Student: The target is a ferritin-like domain-containing protein from a Myxococcales bacterium: MALFSSLKQVWHDELASHPDTHAWVLSLYRAGEFHPQTVDDYFPTAAADDPELRERLRAHRADEARHVALYDHAIAKLGQETETFTGADVFNCVIRSETPVDLATGRLDSPDGRAERVAHFLAHAHFLESRVARSLELHLEASTRARRSHVAKVVASVYADELKHVSYTLEGVRHLLPRARAEAVLALHREGEARANLAFSARQVRHFLDRFGSRPSLPNRALFLAARSMMELAHEAL

The starting binder is a nanobody: EVQLVESGGGLVQAGGSLRLSCVASGITIEDLFLAWYRQPPGNERDWVATIDGDWTKYADSVKGRFTVSRDNAKNTLYLQMNSLEPEDTATYYCWDMLNGIWGQGTLVTVSS

Predicted structure:
Amino acid sequence: MALFSSLKQVWHDELASHPDTHAWVLSLYRAGEFHPQTVDDYFPTAAADDPELRERLRAHRADEARHVALYDHAIAKLGQETETFTGADVFNCVIRSETPVDLATGRLDSPDGRAERVAHFLAHAHFLESRVARSLELHLEASTRARRSHVAKVVASVYADELKHVSYTLEGVRHLLPRARAEAVLALHREGEARANLAFSARQVRHFLDRFGSRPSLPNRALFLAARSMMELAHEAL
Amino acid sequence: EVQLVESGGGLVQAGGSLRLSCVASGITIEDLFLAWYRQPPGNERDWVATIDGDWTKYADSVKGRFTVSRDNAKNTLYLQMNSLEPEDTATYYCWDMLNGIWGQGTLVTVSS
């Protein structure tokens, strides 16, 4: 527990240590905010019967578009160019590939079907953004230690919004569905996110070492290789 | 309670100049990421310029003609627009990027 927490902070400190590695990880964070803008009905606003929930979904999508602009700004101020990612380099995509539910199967012609469709989205978003919030907390500290105040204020703003999203999404699932069903949907998406986190994190550590492997000290490089291998083994065991 | 209020829009002939203001209340602009966007009639909002401290960035279409600046004492963001063209006709908005707050907009019309 404490060893893995210390390793995650070492990882974020390494990511923030140079402008190019910093821009790379900010581009990865950006990709998760940008991807929903490219997918029809990613936010299932039309299926939300409650006008207040519909407005929260719209506001959430608008927050993600704004976060894209904030990350682009932070990267430009580092003197770097935004890198774009697709497929397995987009955490949202990996989560959906690891979660055995067709989010398009919600029946829009009935209230119960619409509620199921929206609840599956909210559960997906809840665990995705819970993970991102934990990462951003560590990254905020790393950016502060690196004396990158412009990145730190962007990360702090995004982190605060992620916490609001984490809260309303959980409440939404529990409001839309009966208790037993709500917990089943939450468990499904929790497990999918956990599998995706292992696969995605191992992949990004591999890419970092391939591109920036001369940056970390030899002990830190060894730690990152070990962590990658452990995540790969843990993912295979699931 | 945070508000951004744009002003200074109007009708101007091509080649002319105009200065827009965006007055903030309920928040201090000094540490904000602030931007100007514009929405041409019948089109989506387009980014114009961003300011963060002394750092500025401009869209290619306005470089060399527009200047963003601020006066921290007046809590005001400015957009100086020179060598205006009919294509600059739009409603101009200021945006507090960190808090996600837009102003109400000010219309600029550039006649030929």
């Amino acid at each position: 527990m404490a060893l893995f927490s210390s390793l995650k902070q070492v990882w974020h400190d390494e990511l923030a240590s140079h402008p190019d590695t910093h821009a790379w990880v900010l581009s990865l964070y950006r990709a998760g905010e940008f991807h929903p803008q490219t997918v029809d009905d990613y936010f299932p606003t039309a299926a939300a019967d409650d006008p207040e929930l519909r407005e929260r979904l719209r506001a959430h999508r608008a927050d993600e578009a704004r976060h894209v602009a904030l990350y682009d700004h932070a990267i430009a101020k580092l003197g770097q160019e935004t890198e774009t990612f697709t497929g397995a380099d987009v955490f949202n995509c990996v989560i959906r590939s690891e979660t055995p539910v067709d989010l398009a199967t919600g029946r829009l012609d009935s209230p119960d079907g619409r509620a199921e469709r929206v609840a599956h989205f909210l559960a997906h978003a809840h665990f995705l953004e819970s993970r991102v919030a934990r990462s951003l907390e560590l990254h905020l500290e790393a950016s502060t230690r690196a004396r990158r105040s412009h990145v730190a204020k962007v990360v702090a703003s995004v982190y605060a919004d992620e916490l609001k999203h984490v809260s309303y999404t959980l409440e939404g699932v529990r409001h839309l569905l009966p208790r037993a069903r709500a917990e089943a949907v939450l468990a499904l998406h929790r497990e999918g996110e956990a599998r995706a986190n292992l696969a995605f994190s191992a992949r990004q550590v591999r890419h970092f070492l391939d591109r920036f492997g001369s940056r970390p000290s030899l002990p830190n490089r060894a730690l990152f290789l070990a962590a990658r291998s452990m995540m790969e083994l843990a993912h295979e065991a699931l | 309670e945070v508000q951004l209020v744009e002003s200074g829009g109007g009708l101007v002939q091509a080649g002319g100049s105009l200065r827009l203001s965006c007055v903030a209340s309920g928040i201090t602009i000094e540490d904000l990421f602030l931007a100007w966007y514009r929405q041409p009639p019948g089109n989506e909002r387009d980014w114009v310029a961003t300011i963060d401290g002394d750092w500025t960035k401009y869209a290619d279409s306005v470089k060399g003609r527009f200047t963003v600046s601020r006066d921290n004492a007046k809590n005001t963001l400015y957009l100086q627009m020179n060598s205006l063209e009919p294509e600059d006709t739009a409603t101009y908005y200021c945006w507090d990027m960190l808090n996600g707050i837009w102003g109400q907009g000010t219309l600029v019309t550039v006649s030929s």

Where does it sit?

Tutor: On a helical surface formed by the target's Arg66, Ala69, Leu70, Asp72, His73, Ala76, Lys77, His150, Lys153, Val154 and Ser157. Numbering is sequential along each chain, with no antibody scheme. All structures here are modelled, and their effects on binding are predicted rather than measured. Each round alters the incumbent, the best design so far.

Student: The opening round pairs Thr50Ser in CDR2 with Leu98Ile in CDR3. Thr50 grazes the target's His73, while Leu98 rests against Lys153 and makes backbone hydrogen bonds to Arg66 and Ser157. Predict the consequence for target engagement.

Tutor: Probably weaker engagement, so neither is kept. Ser50 gains a hydrogen bond to His73 and Ile98 retains leucine's contacts, which leaves the decline unexplained.

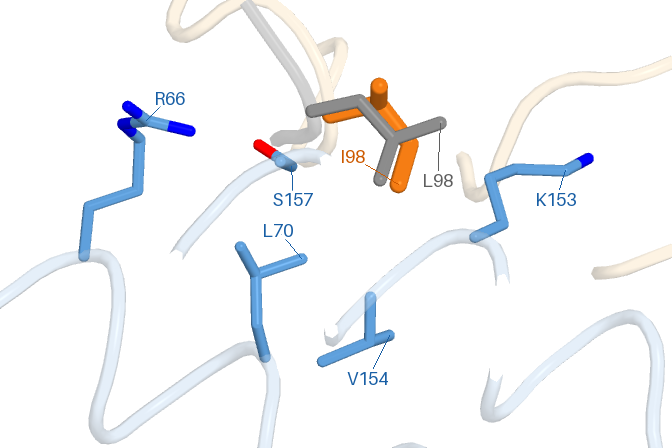
Leu98Ile near Arg66, Lys153 and Ser157, with the old side chain gray, the new one orange and target residues blue. Each close-up shows one of several predicted models, with close polar atoms joined by dashes; some don't hold up in repeat predictions, and the text doesn't count them.

Student: Asp52 in CDR2 hydrogen-bonds to the target's His73, lies against His73 and Lys77, and forms salt bridges with Lys77 and Lys153. Does the Asp52Gln variant bind more tightly than the incumbent?

Tutor: No, it is predicted to bind far less tightly, with no reliable placement on the target. Glutamine can hydrogen-bond, but it is longer and uncharged, so losing the attraction to the lysines is a likely cause.

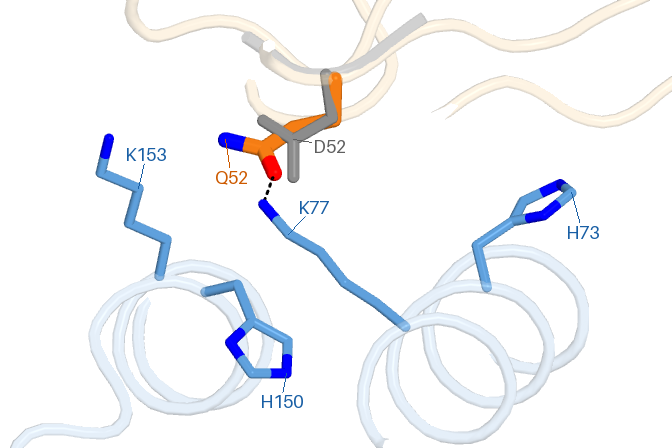
Asp52Gln beside the target's His73, Lys77 and Lys153.

Student: Phe33 in CDR1 sits against the target's His73, Lys153 and Val154. Does the binder do better with Phe33Tyr plus Asp52Gly, at the aspartate we just discussed?

Tutor: No, far worse by prediction, and the pose is uncertain. Glycine gives up the salt bridges, and tyrosine adds a hydroxyl that may not fit. Either could be responsible.

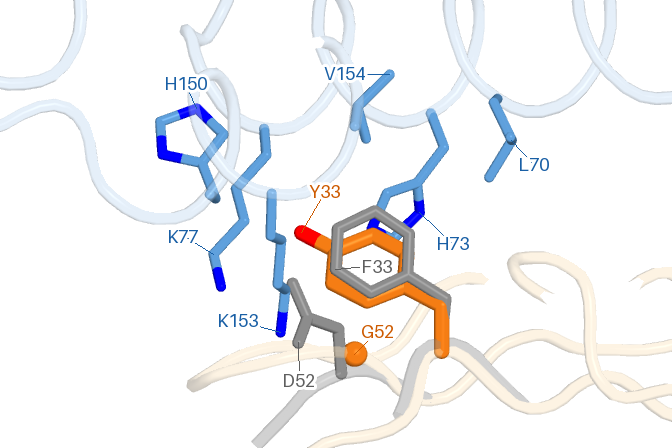
Phe33Tyr and Asp52Gly laid onto the incumbent's pose, near the target's His73, Lys77, Lys153 and Val154.

Student: Trp55 in CDR2 covers the target's His73, Ala76 and Lys77. Tell me whether Trp55Phe leaves binding better or worse.

Tutor: Better, in the model, and this becomes the incumbent. Phe55 touches the same residues, and the binder's Thr50 now settles against His73. The smaller ring may let the loop seat more closely on the helix.

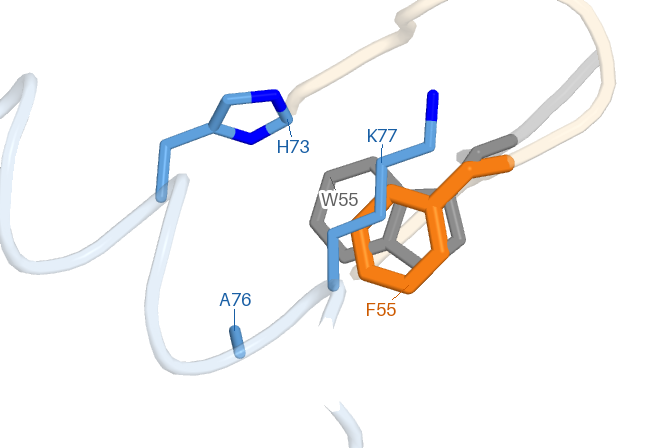
Trp55Phe beside the target's His73, Ala76 and Lys77.

Student: Phe33 now also reaches the target's His150, and Gly100 in CDR3 just brushes Arg66. What do you expect of Phe33Tyr with Gly100Met?

Tutor: Probably much weaker engagement, with no dependable pose. Tyr33 appears in both this setback and an earlier one, but never alone. Methionine could also be at fault, since it cannot adopt every backbone shape that glycine allows.

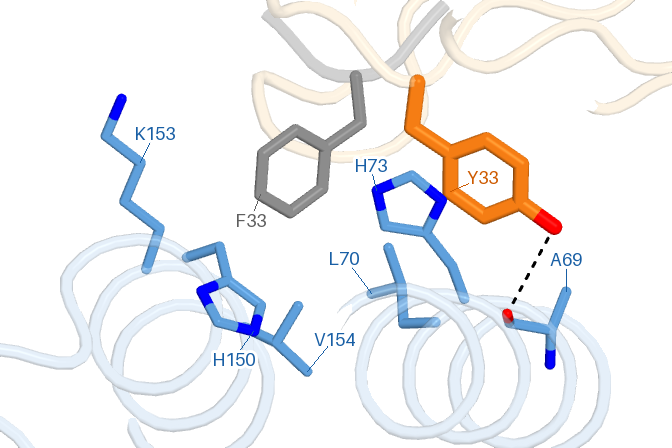
Phe33Tyr among the target's His73, His150, Lys153 and Val154.

Student: Phe55 lies on the target's His73, Ala76 and Lys77, and Asn99 in CDR3 has only a marginal contact with Arg66. Does Phe55Tyr with Asn99His bind more tightly?

Tutor: No, less tightly, as modelled, so the incumbent stays. Tyr55 keeps His73 and Lys77 but loses Ala76, while His99 remains marginal. The hydroxyl may shift the ring off the alanine, though the histidine's share is unknown.

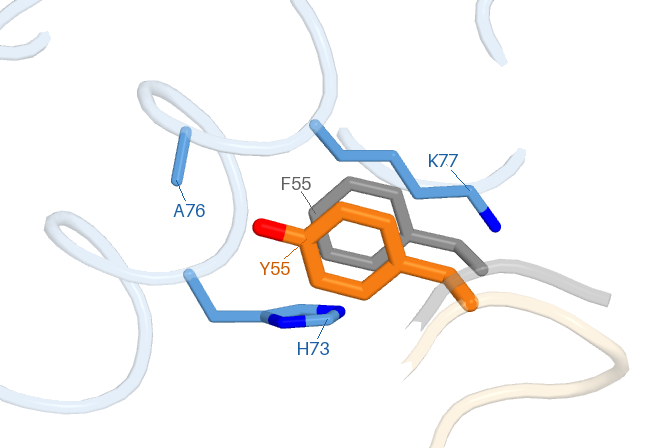
Phe55Tyr near the target's His73, Ala76 and Lys77.

Student: Phe33 spans the target's His73, His150, Lys153 and Val154, and Leu98 meets Arg66, Lys153 and Ser157. Is binding better with Phe33Asn and Leu98Val?

Tutor: No, the prediction is far worse, without a convincing pose. Both side chains shrink and one turns polar, so lost packing around Lys153 is plausible, but their effects cannot be separated.

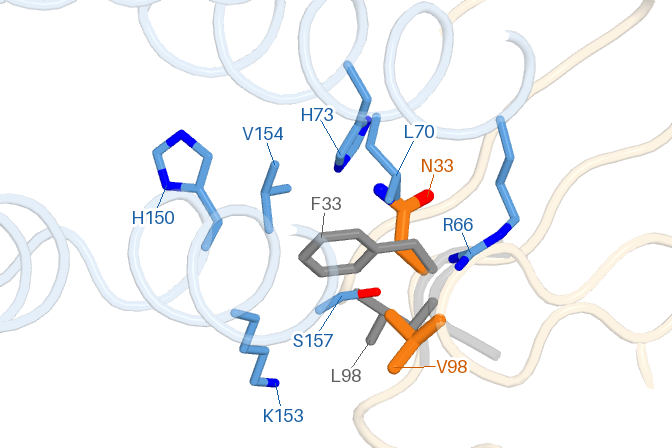
Phe33Asn and Leu98Val laid onto the incumbent's pose, near the target's Arg66, His73, Lys153 and Val154.

Student: In this incumbent, Asp52 hydrogen-bonds to the target's His73 and makes its salt bridge with Lys77, lying against both. Does Asp52Phe leave binding better or worse?

Tutor: Much worse, as computed, with no settled pose. A bulky ring supplies neither the charge nor the hydrogen bond. Together with the glutamine result, this suggests the position needs a small acidic side chain.

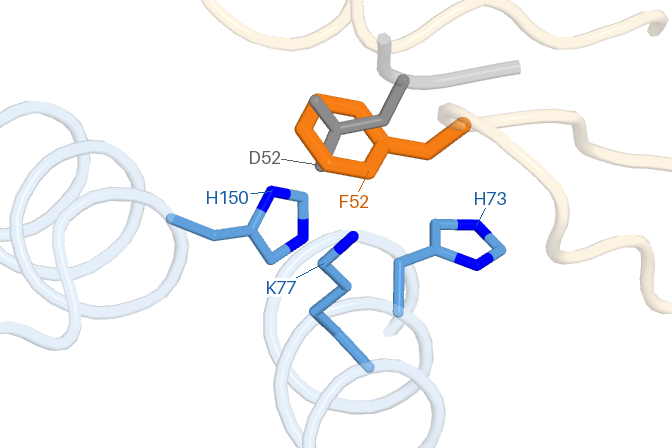
Asp52Phe beside the target's His73, Lys77 and His150.

Student: Met97 in CDR3 nestles against the target's Ala69 and Leu70, with a backbone hydrogen bond to Arg66. Predict the consequence of Met97Glu together with Phe55Trp, at the ring over His73, Ala76 and Lys77.

Tutor: Probably far weaker engagement, and the placement becomes unreliable. Trp55 simply restores the starting design, which does have a pose, so Met97Glu is the likely culprit. Burying a charge against alanine and leucine would be costly, even with an arginine nearby.

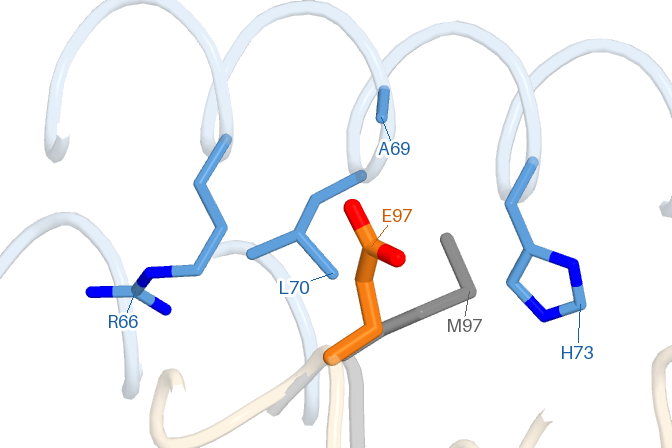
Met97Glu near the target's Arg66, Ala69 and Leu70.

Student: Asp31 in CDR1 makes a backbone hydrogen bond to the target's Lys153, and Lys57 in CDR2 leans on Ala76. Does Asp31Glu with Lys57Arg bind more tightly?

Tutor: Yes, more tightly by prediction, and both substitutions enter the incumbent. Glu31 keeps the hydrogen bond and adds a salt bridge to Lys153, presumably through its longer reach. Arg57 still leans on Ala76. The new bridge is an appealing explanation, but neither substitution is tested alone.

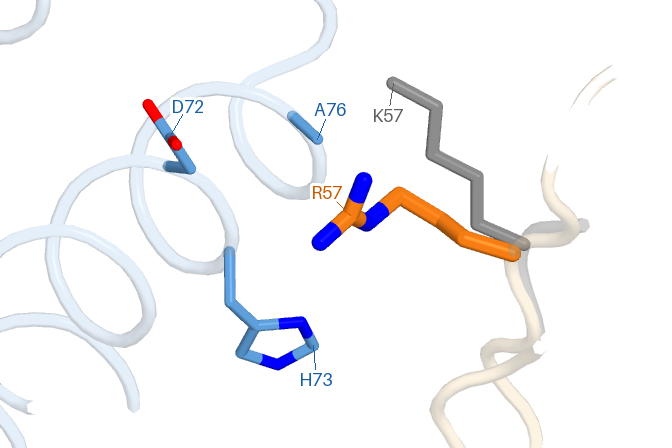
Lys57Arg near the target's Asp72, His73 and Ala76.

Student: With Arg57 resting on the target's Ala76, is binding better with Arg57Ala?

Tutor: No, it is expected to be worse, so arginine stays. Ala57 makes no lasting contact with the target. A long side chain seems necessary to reach the helix from here.

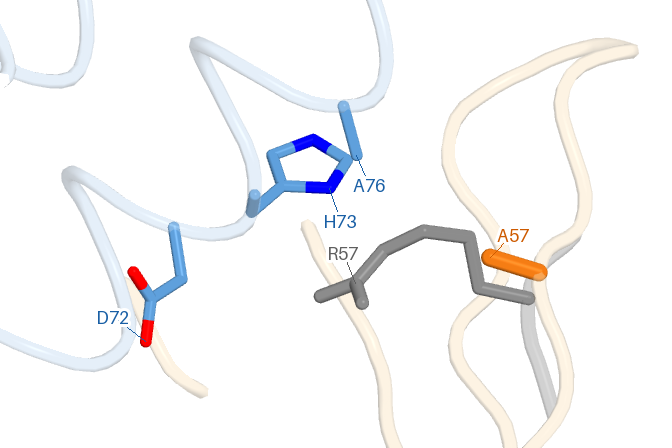
Arg57Ala near the target's Asp72, His73 and Ala76.

Student: Back to Phe55, against the target's His73, Ala76 and Lys77. Tell me whether Phe55Met leaves binding better or worse.

Tutor: Far worse, in the model, with no trustworthy pose. Methionine is hydrophobic but flexible and lacks a flat face. Phenylalanine, tryptophan and tyrosine can all sit here, so the aromatic ring probably matters.

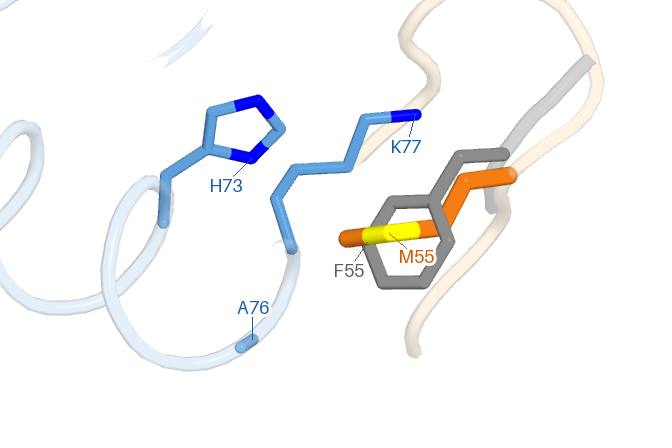
Phe55Met beside the target's His73, Ala76 and Lys77.

Student: Arg57 touches the target's Ala76, and Asn99 skims Arg66. What would Arg57Phe with Asn99Glu do to engagement?

Tutor: Probably weaken it greatly, leaving the pose in doubt. A rigid ring may not fit where lysine and arginine do, or glutamate may disturb CDR3. Placing an acid near a target arginine evidently guarantees nothing.

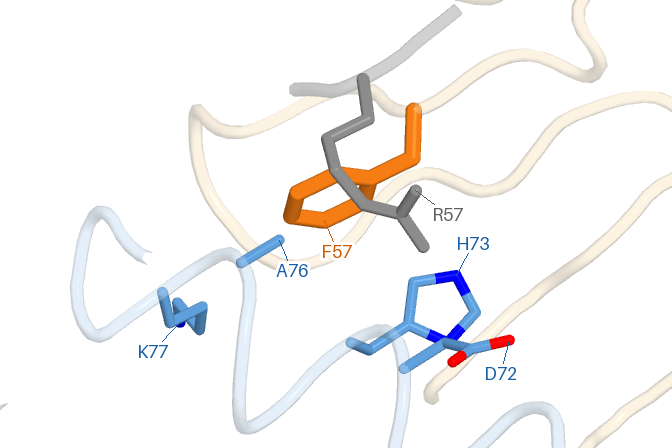
Arg57Phe near the target's Asp72, Ala76 and Lys77.

Student: Leu98 presses on the target's Lys153, and its backbone bonds to Arg66 and Ser157. Does Leu98Lys bind more tightly?

Tutor: No, far less tightly by prediction, with no credible placement. It puts a positive charge near Arg66 and Lys153, so repulsion is likely. Variants carrying isoleucine or valine also decline, albeit alongside other substitutions, so leucine's shape may count too.

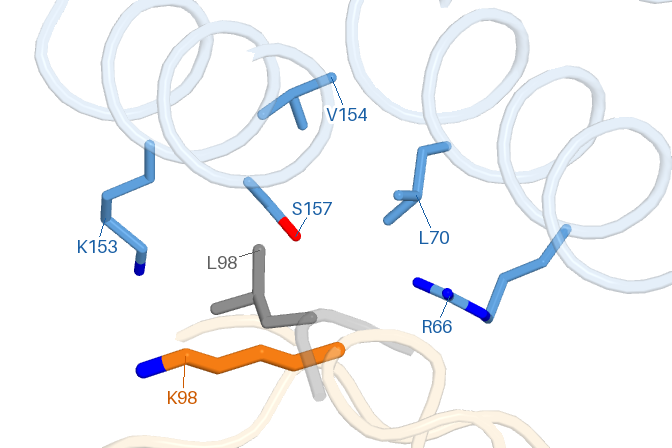
Leu98Lys among the target's Arg66, Lys153 and Ser157.

Student: Phe33 contacts the target's His73, His150, Lys153 and Val154. Does the binder do better with Phe33Thr alone?

Tutor: No, predicted binding is worse. Thr33 keeps only His73, and the interface shifts. The binder's Glu31 loses its salt bridge, and Trp95 loses contact with the target's Ala69. Asp52 trades its packing on Lys77 for a backbone hydrogen bond and gains a salt bridge to Lys153, while Arg57 reaches His73. These gains apparently cannot replace a ring that spans both stretches of helix.

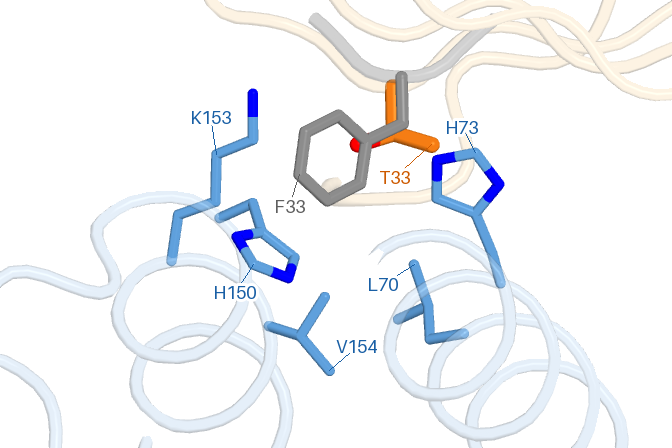
Phe33Thr among the target's His73, His150, Lys153 and Val154.

Student: Which design comes out best overall?

Tutor: The one carrying Asp31Glu, Trp55Phe and Lys57Arg. It is predicted to bind far better than the starting nanobody, with a confidently modelled interface: EVQLVESGGGLVQAGGSLRLSCVASGITIEELFLAWYRQPPGNERDWVATIDGDFTRYADSVKGRFTVSRDNAKNTLYLQMNSLEPEDTATYYCWDMLNGIWGQGTLVTVSS

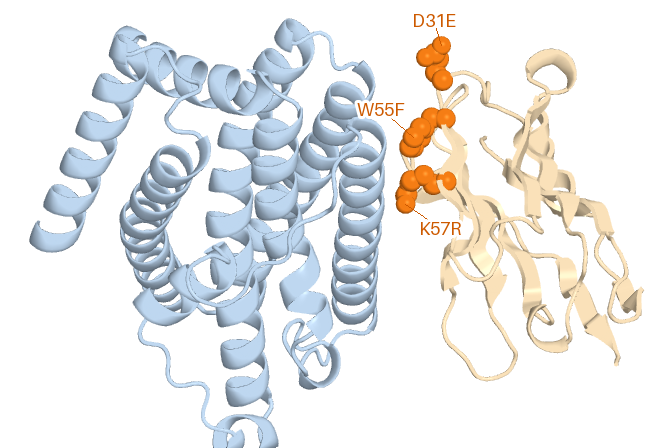
The final complex, with the target pale blue, the binder pale orange and side chains that differ from the start as orange spheres.

Student: So what does this target want from a binder?

Tutor: The predictions favor aromatic rings and a short acid around the target's His73. Phe33 links it to His150, Lys153 and Val154, Phe55 covers it along with Ala76 and Lys77, and Asp52 hydrogen-bonds to it while pairing with Lys77. At the edges, they favor Glu31 reaching Lys153 together with a long Arg57 on Ala76.

In CDR3, they favor hydrophobic side chains: Met97 on the target's Ala69 and Leu70, and Leu98 on Lys153, with backbone hydrogen bonds holding the loop to Arg66 and Ser157. Trp95 lies on Arg66 and Ala69, though it is never varied.

They argue against removing the charge at binder position 52, losing the ring at 33 or 55, cutting 57 down to alanine, or placing an acid at 97 or a positive charge at 98.